The target is the flagellar biosynthesis repressor FlbT from an unclassified Devosia.

Target sequence (possibly a single domain): MTLRITLKPREQIYIGSARVSVDSESQTRINIDGELPVVREKDYLAADKAITTARKLYLVLQRAYLNNDFDSLSDEYFRLVGMMISTQPAAHTYITAINGKLAEQKLYAALREARTLVQFDEGLVSSGEEAPQWEGF

Starting nanobody, numbered sequentially along the chain: QVQLVETGGGLVQAGGSLRLSCATSGFSRRVLMMGWYRQAPGKERELVASIIVGIFPNYADSVKGRFTISRDNAKNTISLEMNSLKPDDTAVYYCNIQSYGRGGGDNWGQGTQVTVSS

Structure prediction before any mutation:
Amino acid sequence: MTLRITLKPREQIYIGSARVSVDSESQTRINIDGELPVVREKDYLAADKAITTARKLYLVLQRAYLNNDFDSLSDEYFRLVGMMISTQPAAHTYITAINGKLAEQKLYAALREARTLVQFDEGLVSSGEEAPQWEGF
Amino acid sequence: QVQLVETGGGLVQAGGSLRLSCATSGFSRRVLMMGWYRQAPGKERELVASIIVGIFPNYADSVKGRFTISRDNAKNTISLEMNSLKPDDTAVYYCNIQSYGRGGGDNWGQGTQVTVSS
């Protein structure tokens, strides 16, 4: 499978454990052949920006996706889910969506559902509404 | 080889009680969610009760205070205790488990009929 990506000048992209940056003043096009996980810069959450429970849930799923290993992070995931729902019961719907994707073994889709949880938690979407276009962390 | 087998359905008078059980096998310990759904004739399958691991159970508004979902990990069973049954509770009840990892996925039992007479 080939993933075609257009990168802005100096944009970073994360492939597995690697960080790739464009060393160019101009737009760069790359093709990625393979099965490695890919996260664009706007979708990448740095650990020091994961200060809310919702963002910590996103970070756990980001790590699980990039390392293709949810099992090693599952205890932390369940702990954060408990905290999230105890403080924000309306998050139940978003957690249910994330769990559905995890059950299908679709880690990238689970990460996308976690992005919607973050938008909800940060007041960018009301419960039950469609999420707005994502502009990055 | 994940298997879910429901038992405990049957005919009961309005106001009566039933306890449904779901025997589970072949699952890893990595359960994400479990629940009971029901489907009445001519209607869509609807959530009755669910447990997300680490969270208090969630119930449909129509059954709150009357139904209780529980899990017995030692016996690998999920139960639904149904009290104060109404004719509107008549349906086929399905057990559901979602889990991750090898042997995971979205798994359903065959269903058990519950009929509540007036």

Every structure and binding effect described here is a computational prediction, not a measurement.

The first candidate makes Y100→N in CDR3, where the tyrosine packs against target F70, D71, S74 and F78 and hydrogen-bonds to S74. This binder is predicted to underperform the starting design, which remains the current lead. No reliable pose emerges, probably because asparagine cannot cover the target's aromatic patch.

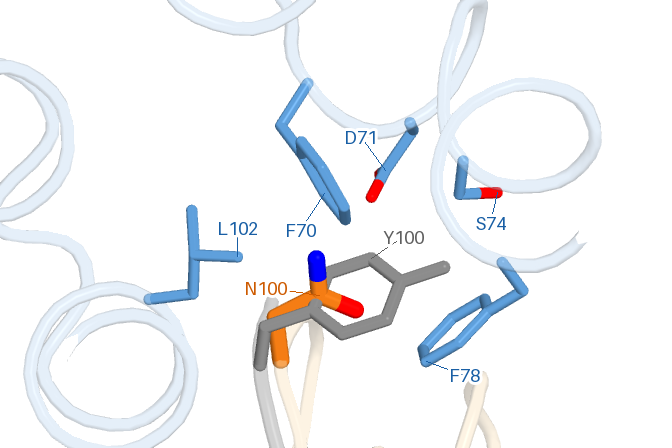
Y100→N beside target F70, D71, S74 and F78, with the old side chain gray, the new one orange and the target blue. Dashes in these pictures mark polar contacts in a single prediction; a bond that most other predictions lack is treated as absent in the text.

Next comes L32→V + G105→A. CDR1's L32 rests on target F78, N99, L102 and A103, while CDR3's G105 grazes A103. The prediction: probably a worse binder. Its placement is uncertain. Valine may be too short to span the leucine's site, though the alanine could also contribute.

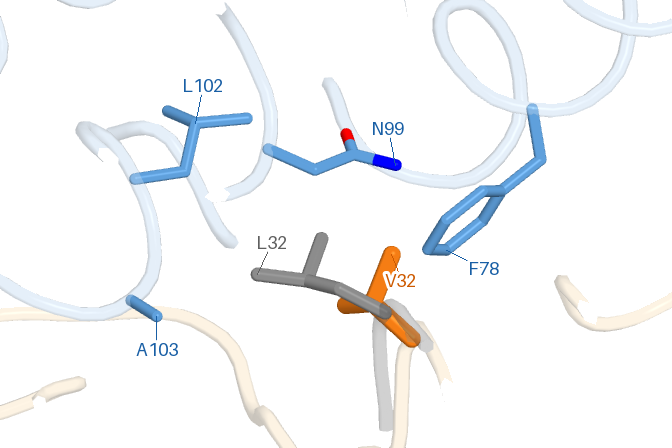
L32→V laid onto the earlier pose, with target F78, N99, L102 and A103.

Y100→D again replaces the ring lying against target F70 and F78. Its predicted effect is to weaken binding. The model finds no dependable pose; aspartate likely sacrifices packing while bringing negative charge toward target D71.

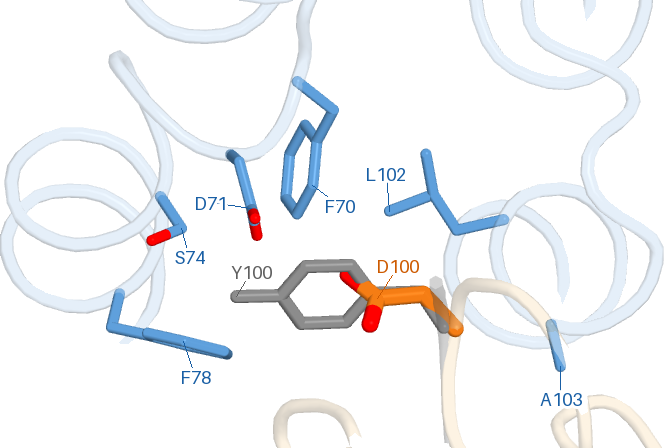
Y100→D laid onto the earlier pose, near target F70, D71, S74 and F78.

In V31→T + N58→K, the CDR1 valine brushes target F78 and the CDR2 asparagine packs on H92. Against the current lead, predicted binding is equivalent, and neither change is kept. T31 still skims F78, K58 keeps H92 and hydrogen-bonds to target T93, and binder Y100 reaches target L102. An exposed hydrogen bond may gain little over bonding to water.

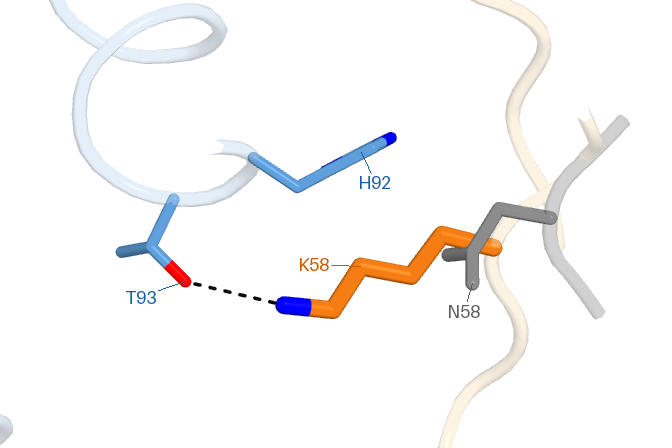
N58→K with target H92 and T93.

S99→D alters a CDR3 serine that only grazes target A103. Carrying it, the modelled complex appears less stable than the current lead's, and the pose is unresolved. So faint a contact does not explain this, though the added charge may be unwelcome near target E104.

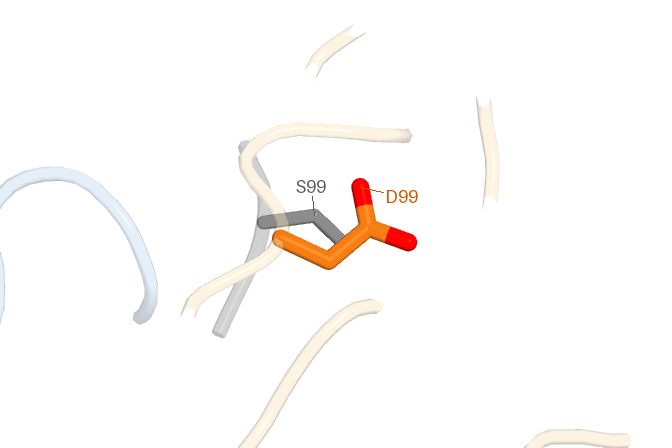
S99→D, with no target residue close enough to draw.

M33→Q + Y100→F changes a CDR1 methionine resting on target T96 and the tyrosine bonded to target S74. This binder is predicted to far outperform its parent and becomes the current lead. Q33 packs on target T96 and N99, hydrogen-bonding to the former's backbone and to N99, while F100 packs only on F70. Binder L32 gains a backbone hydrogen bond to N99, and binder R30 switches its salt bridge from target D71 to D75. Glutamine's amide plausibly suits this polar stretch of helix, but the two changes cannot be credited separately.

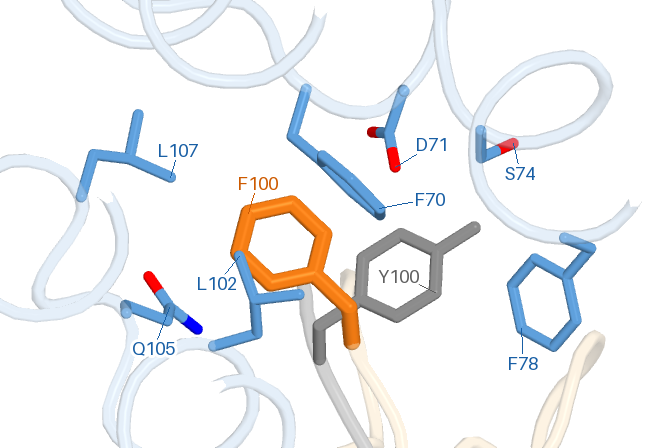
Y100→F among target F70, D71, S74 and F78.

In I52→F + G105→R, the CDR2 isoleucine packs on target I85 and H92, and the glycine lies lightly against A103. The computed verdict: probably a much worse binder. F52 meets target H92, I95 and T96, and R105 packs on E104. Binder Q33 loses its hold on T96, and L32 its bond to target N99, suggesting that added bulk displaces CDR1.

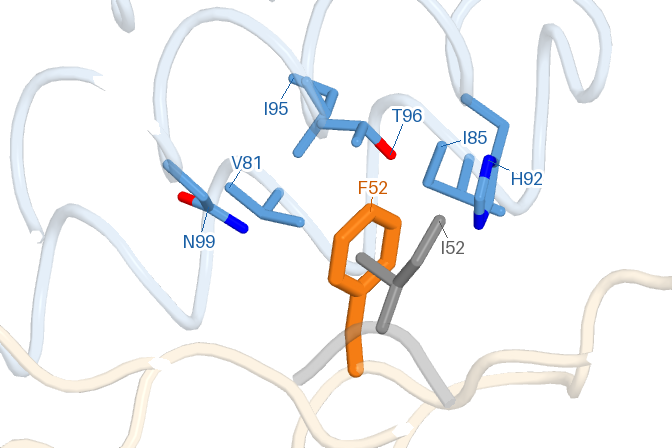
I52→F near target I85, H92, I95 and T96.

S99→T enlarges the serine at the edge of target A103. It is expected to leave binding as it is, and is not retained. Threonine skims target L102 and A103, and binder G101 regains a backbone hydrogen bond to target Q105. A small, neutral side chain seems to be tolerated here.

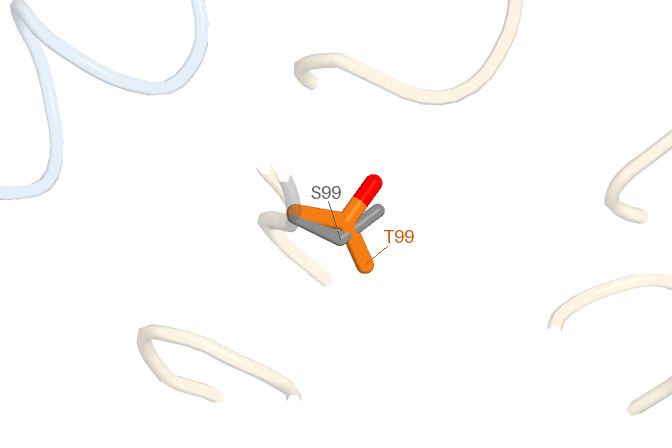
S99→T, with no target residue within drawing range.

F56→Y adds a hydroxyl to a CDR2 ring lying on target G82 and I85. Compared with the current lead, modelled binding is weaker. Y56 keeps only I85, binder V53 loses target V81, and R30 returns to target D71. The hydroxyl may shift how this version of the loop sits.

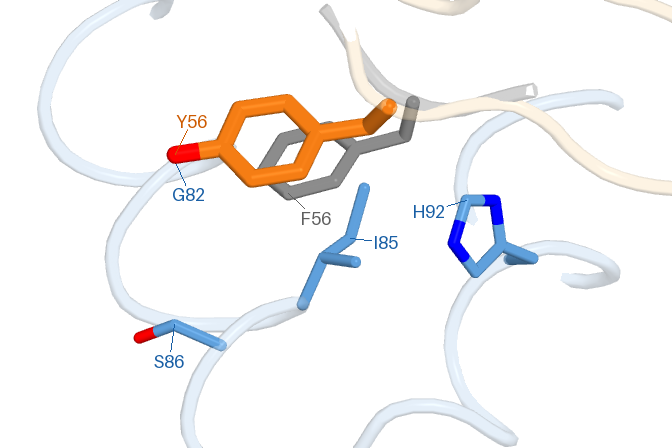
F56→Y beside target G82, I85, S86 and H92.

I52→L + F56→W + F100→Y changes residues touching target I85 and H92, G82 and I85, and F70, respectively. With all three, the predicted complex appears less stable. L52 adds target I95, W56 loses G82, and Y100 recovers its original contacts, including the S74 hydrogen bond. Binder Q33 loses its bond to target N99, which may offset those gains, but no single change is isolated.

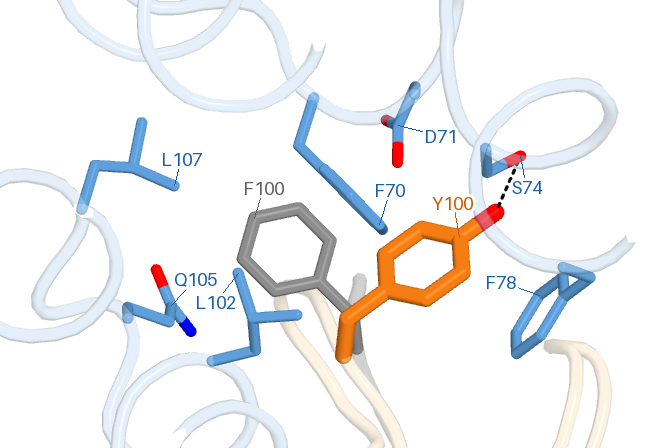
F100→Y with target F70, D71, S74 and F78.

I52→F + N58→S + F100→Y revisits two of those sites and shortens the asparagine that packs on and hydrogen-bonds to target H92. This binder is predicted to fall short of the current lead. F52 adds target I95 and Y100 adds F78, but S58 merely brushes P89 and H92. Binder L32 again loses its bond to target N99, as in the earlier F52 candidate, hinting that the ring fits poorly.

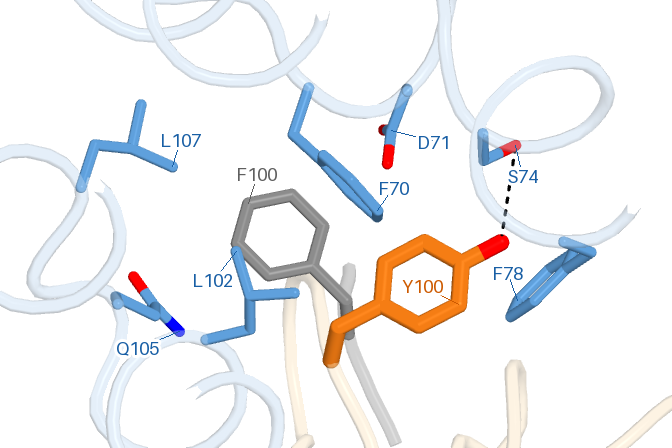
F100→Y near target F70, F78 and L102.

L32→F + I52→M replaces the leucine nestled among target F78, N99, L102 and A103, and the isoleucine on I85 and H92. The forecast: probably a far worse binder. No convincing pose is found. A rigid ring may overfill the leucine's site, although methionine's part is unknown.

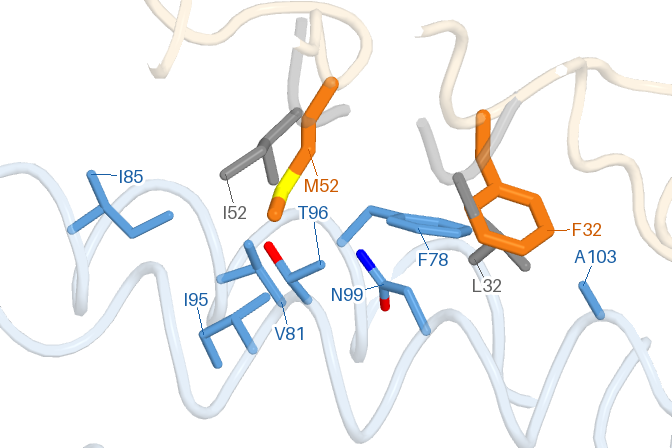
I52→M and L32→F, with target F78, I85, I95 and N99.

R30→K + L32→Y changes that same leucine and the CDR1 arginine salt-bridged to target D75. The predicted effect is to weaken binding sharply, leaving no trustworthy pose. Lysine keeps the charge, so crowding by tyrosine is the likelier cause, though arginine's reach may matter too.

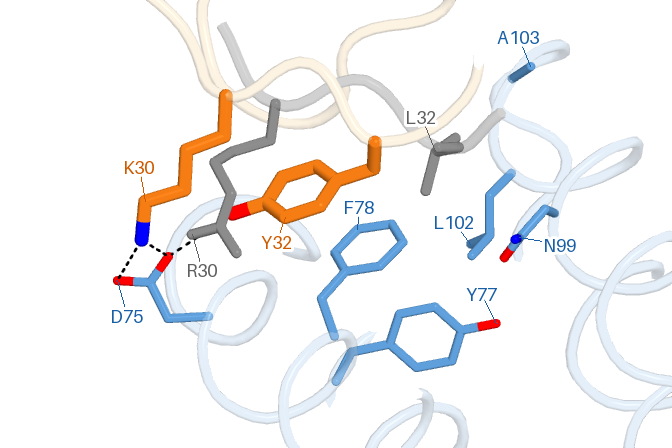
L32→Y and R30→K, with target D75, F78, N99 and L102.

F56→S removes the ring from target G82 and I85. Relative to the current lead, predicted binding is stronger, so this candidate takes over. Serine makes no lasting contact. Binder I52 gains target I95, R30 moves to D71, and Q33 hydrogen-bonds to T96 in place of its backbone, while L32 loses its bond to N99. Removing bulk may let the loops resettle, but the contacts do not clearly explain the gain.

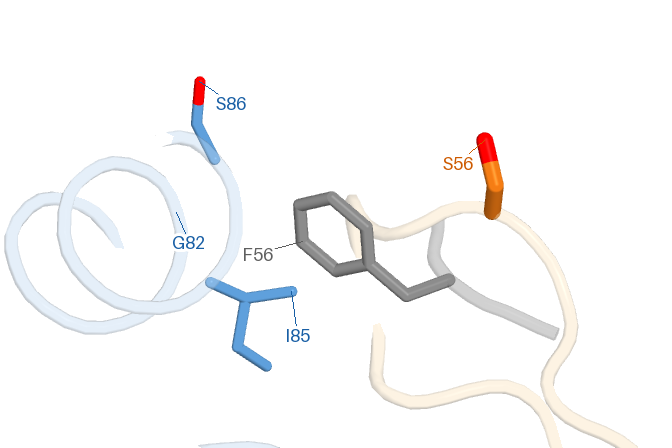
F56→S beside target G82, I85 and S86.

In V53→N + S56→Y + Q98→L, the two CDR2 residues have no stable contact, and CDR3's Q98 packs on target A103. Carrying these changes, the modelled complex appears more stable, and it becomes the current lead. N53 hydrogen-bonds to target F78's backbone and packs on F78 and V81. Y56 covers target G82 and I85, and L98 lies on N99 and A103. Tyrosine at 56 was unfavorable earlier, so it may depend on its new neighbors, or they may outweigh its cost.

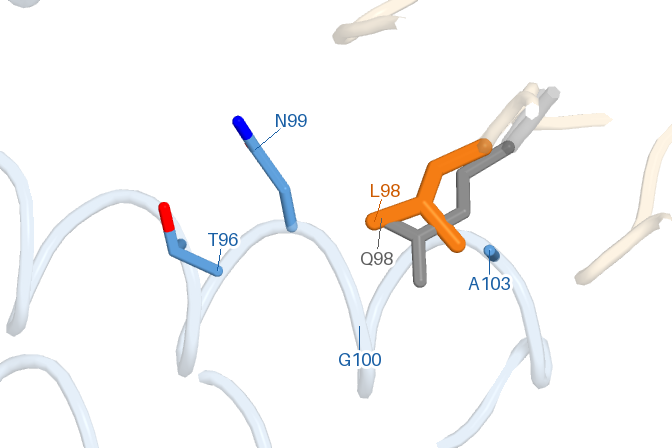
Q98→L near target T96, N99, G100 and A103.

I52→G + Y56→H + G105→A changes the isoleucine on target I85, H92 and I95, the tyrosine on G82 and I85, and the glycine grazing A103. This binder is predicted to underperform the current lead by a wide margin, with no settled pose. Glycine at 52 probably leaves a hydrophobic gap, though the other changes may add to the loss.

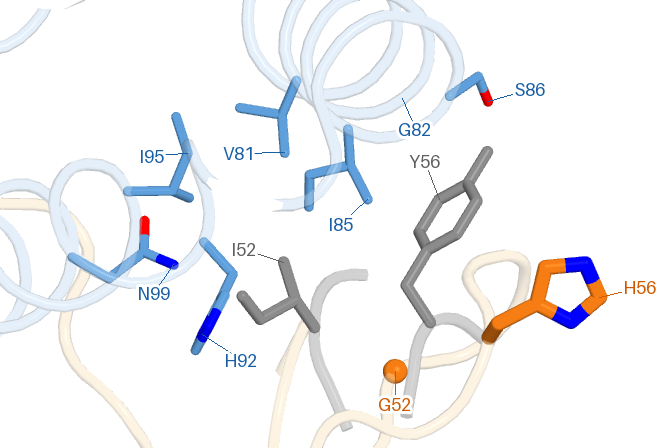
I52→G and Y56→H laid onto the earlier pose, with target G82, I85, H92 and I95.

The best design carries M33→Q + V53→N + F56→Y + Q98→L + Y100→F. It has a confidently modelled interface and is predicted to bind far better than the start.

Its sequence: QVQLVETGGGLVQAGGSLRLSCATSGFSRRVLQMGWYRQAPGKERELVASIINGIYPNYADSVKGRFTISRDNAKNTISLEMNSLKPDDTAVYYCNILSFGRGGGDNWGQGTQVTVSS

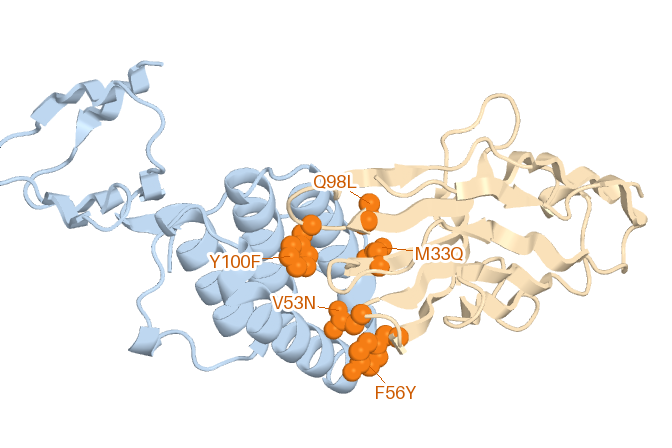
The final complex, target pale blue and binder pale orange, with side chains that differ from the start as orange spheres.

Against this largely helical surface, the predictions favor well-fitted hydrophobic side chains supported by polar ones. Binder position 100 wants an aromatic ring over target F70 and F78, with phenylalanine in the best design. Leucine at 32 fits among target Y77, F78, N99 and L102, and isoleucine at 52 among I85, H92 and I95. Every candidate replacing either fared worse, although always alongside other changes.

Around this core, the favored combination has R30 pairing with a target aspartate, Q33 bonding to target T96 and N99, N53 bonding to the backbone of target F78, and L98 against target A103. Position 56 depends on context: serine helps on its own, while tyrosine succeeds only in combination. The predictions argue against small polar residues at 100, aspartate at 99, rings at 32 or 52, and glycine at 52. Extra contacts alone are no guarantee of stronger predicted binding.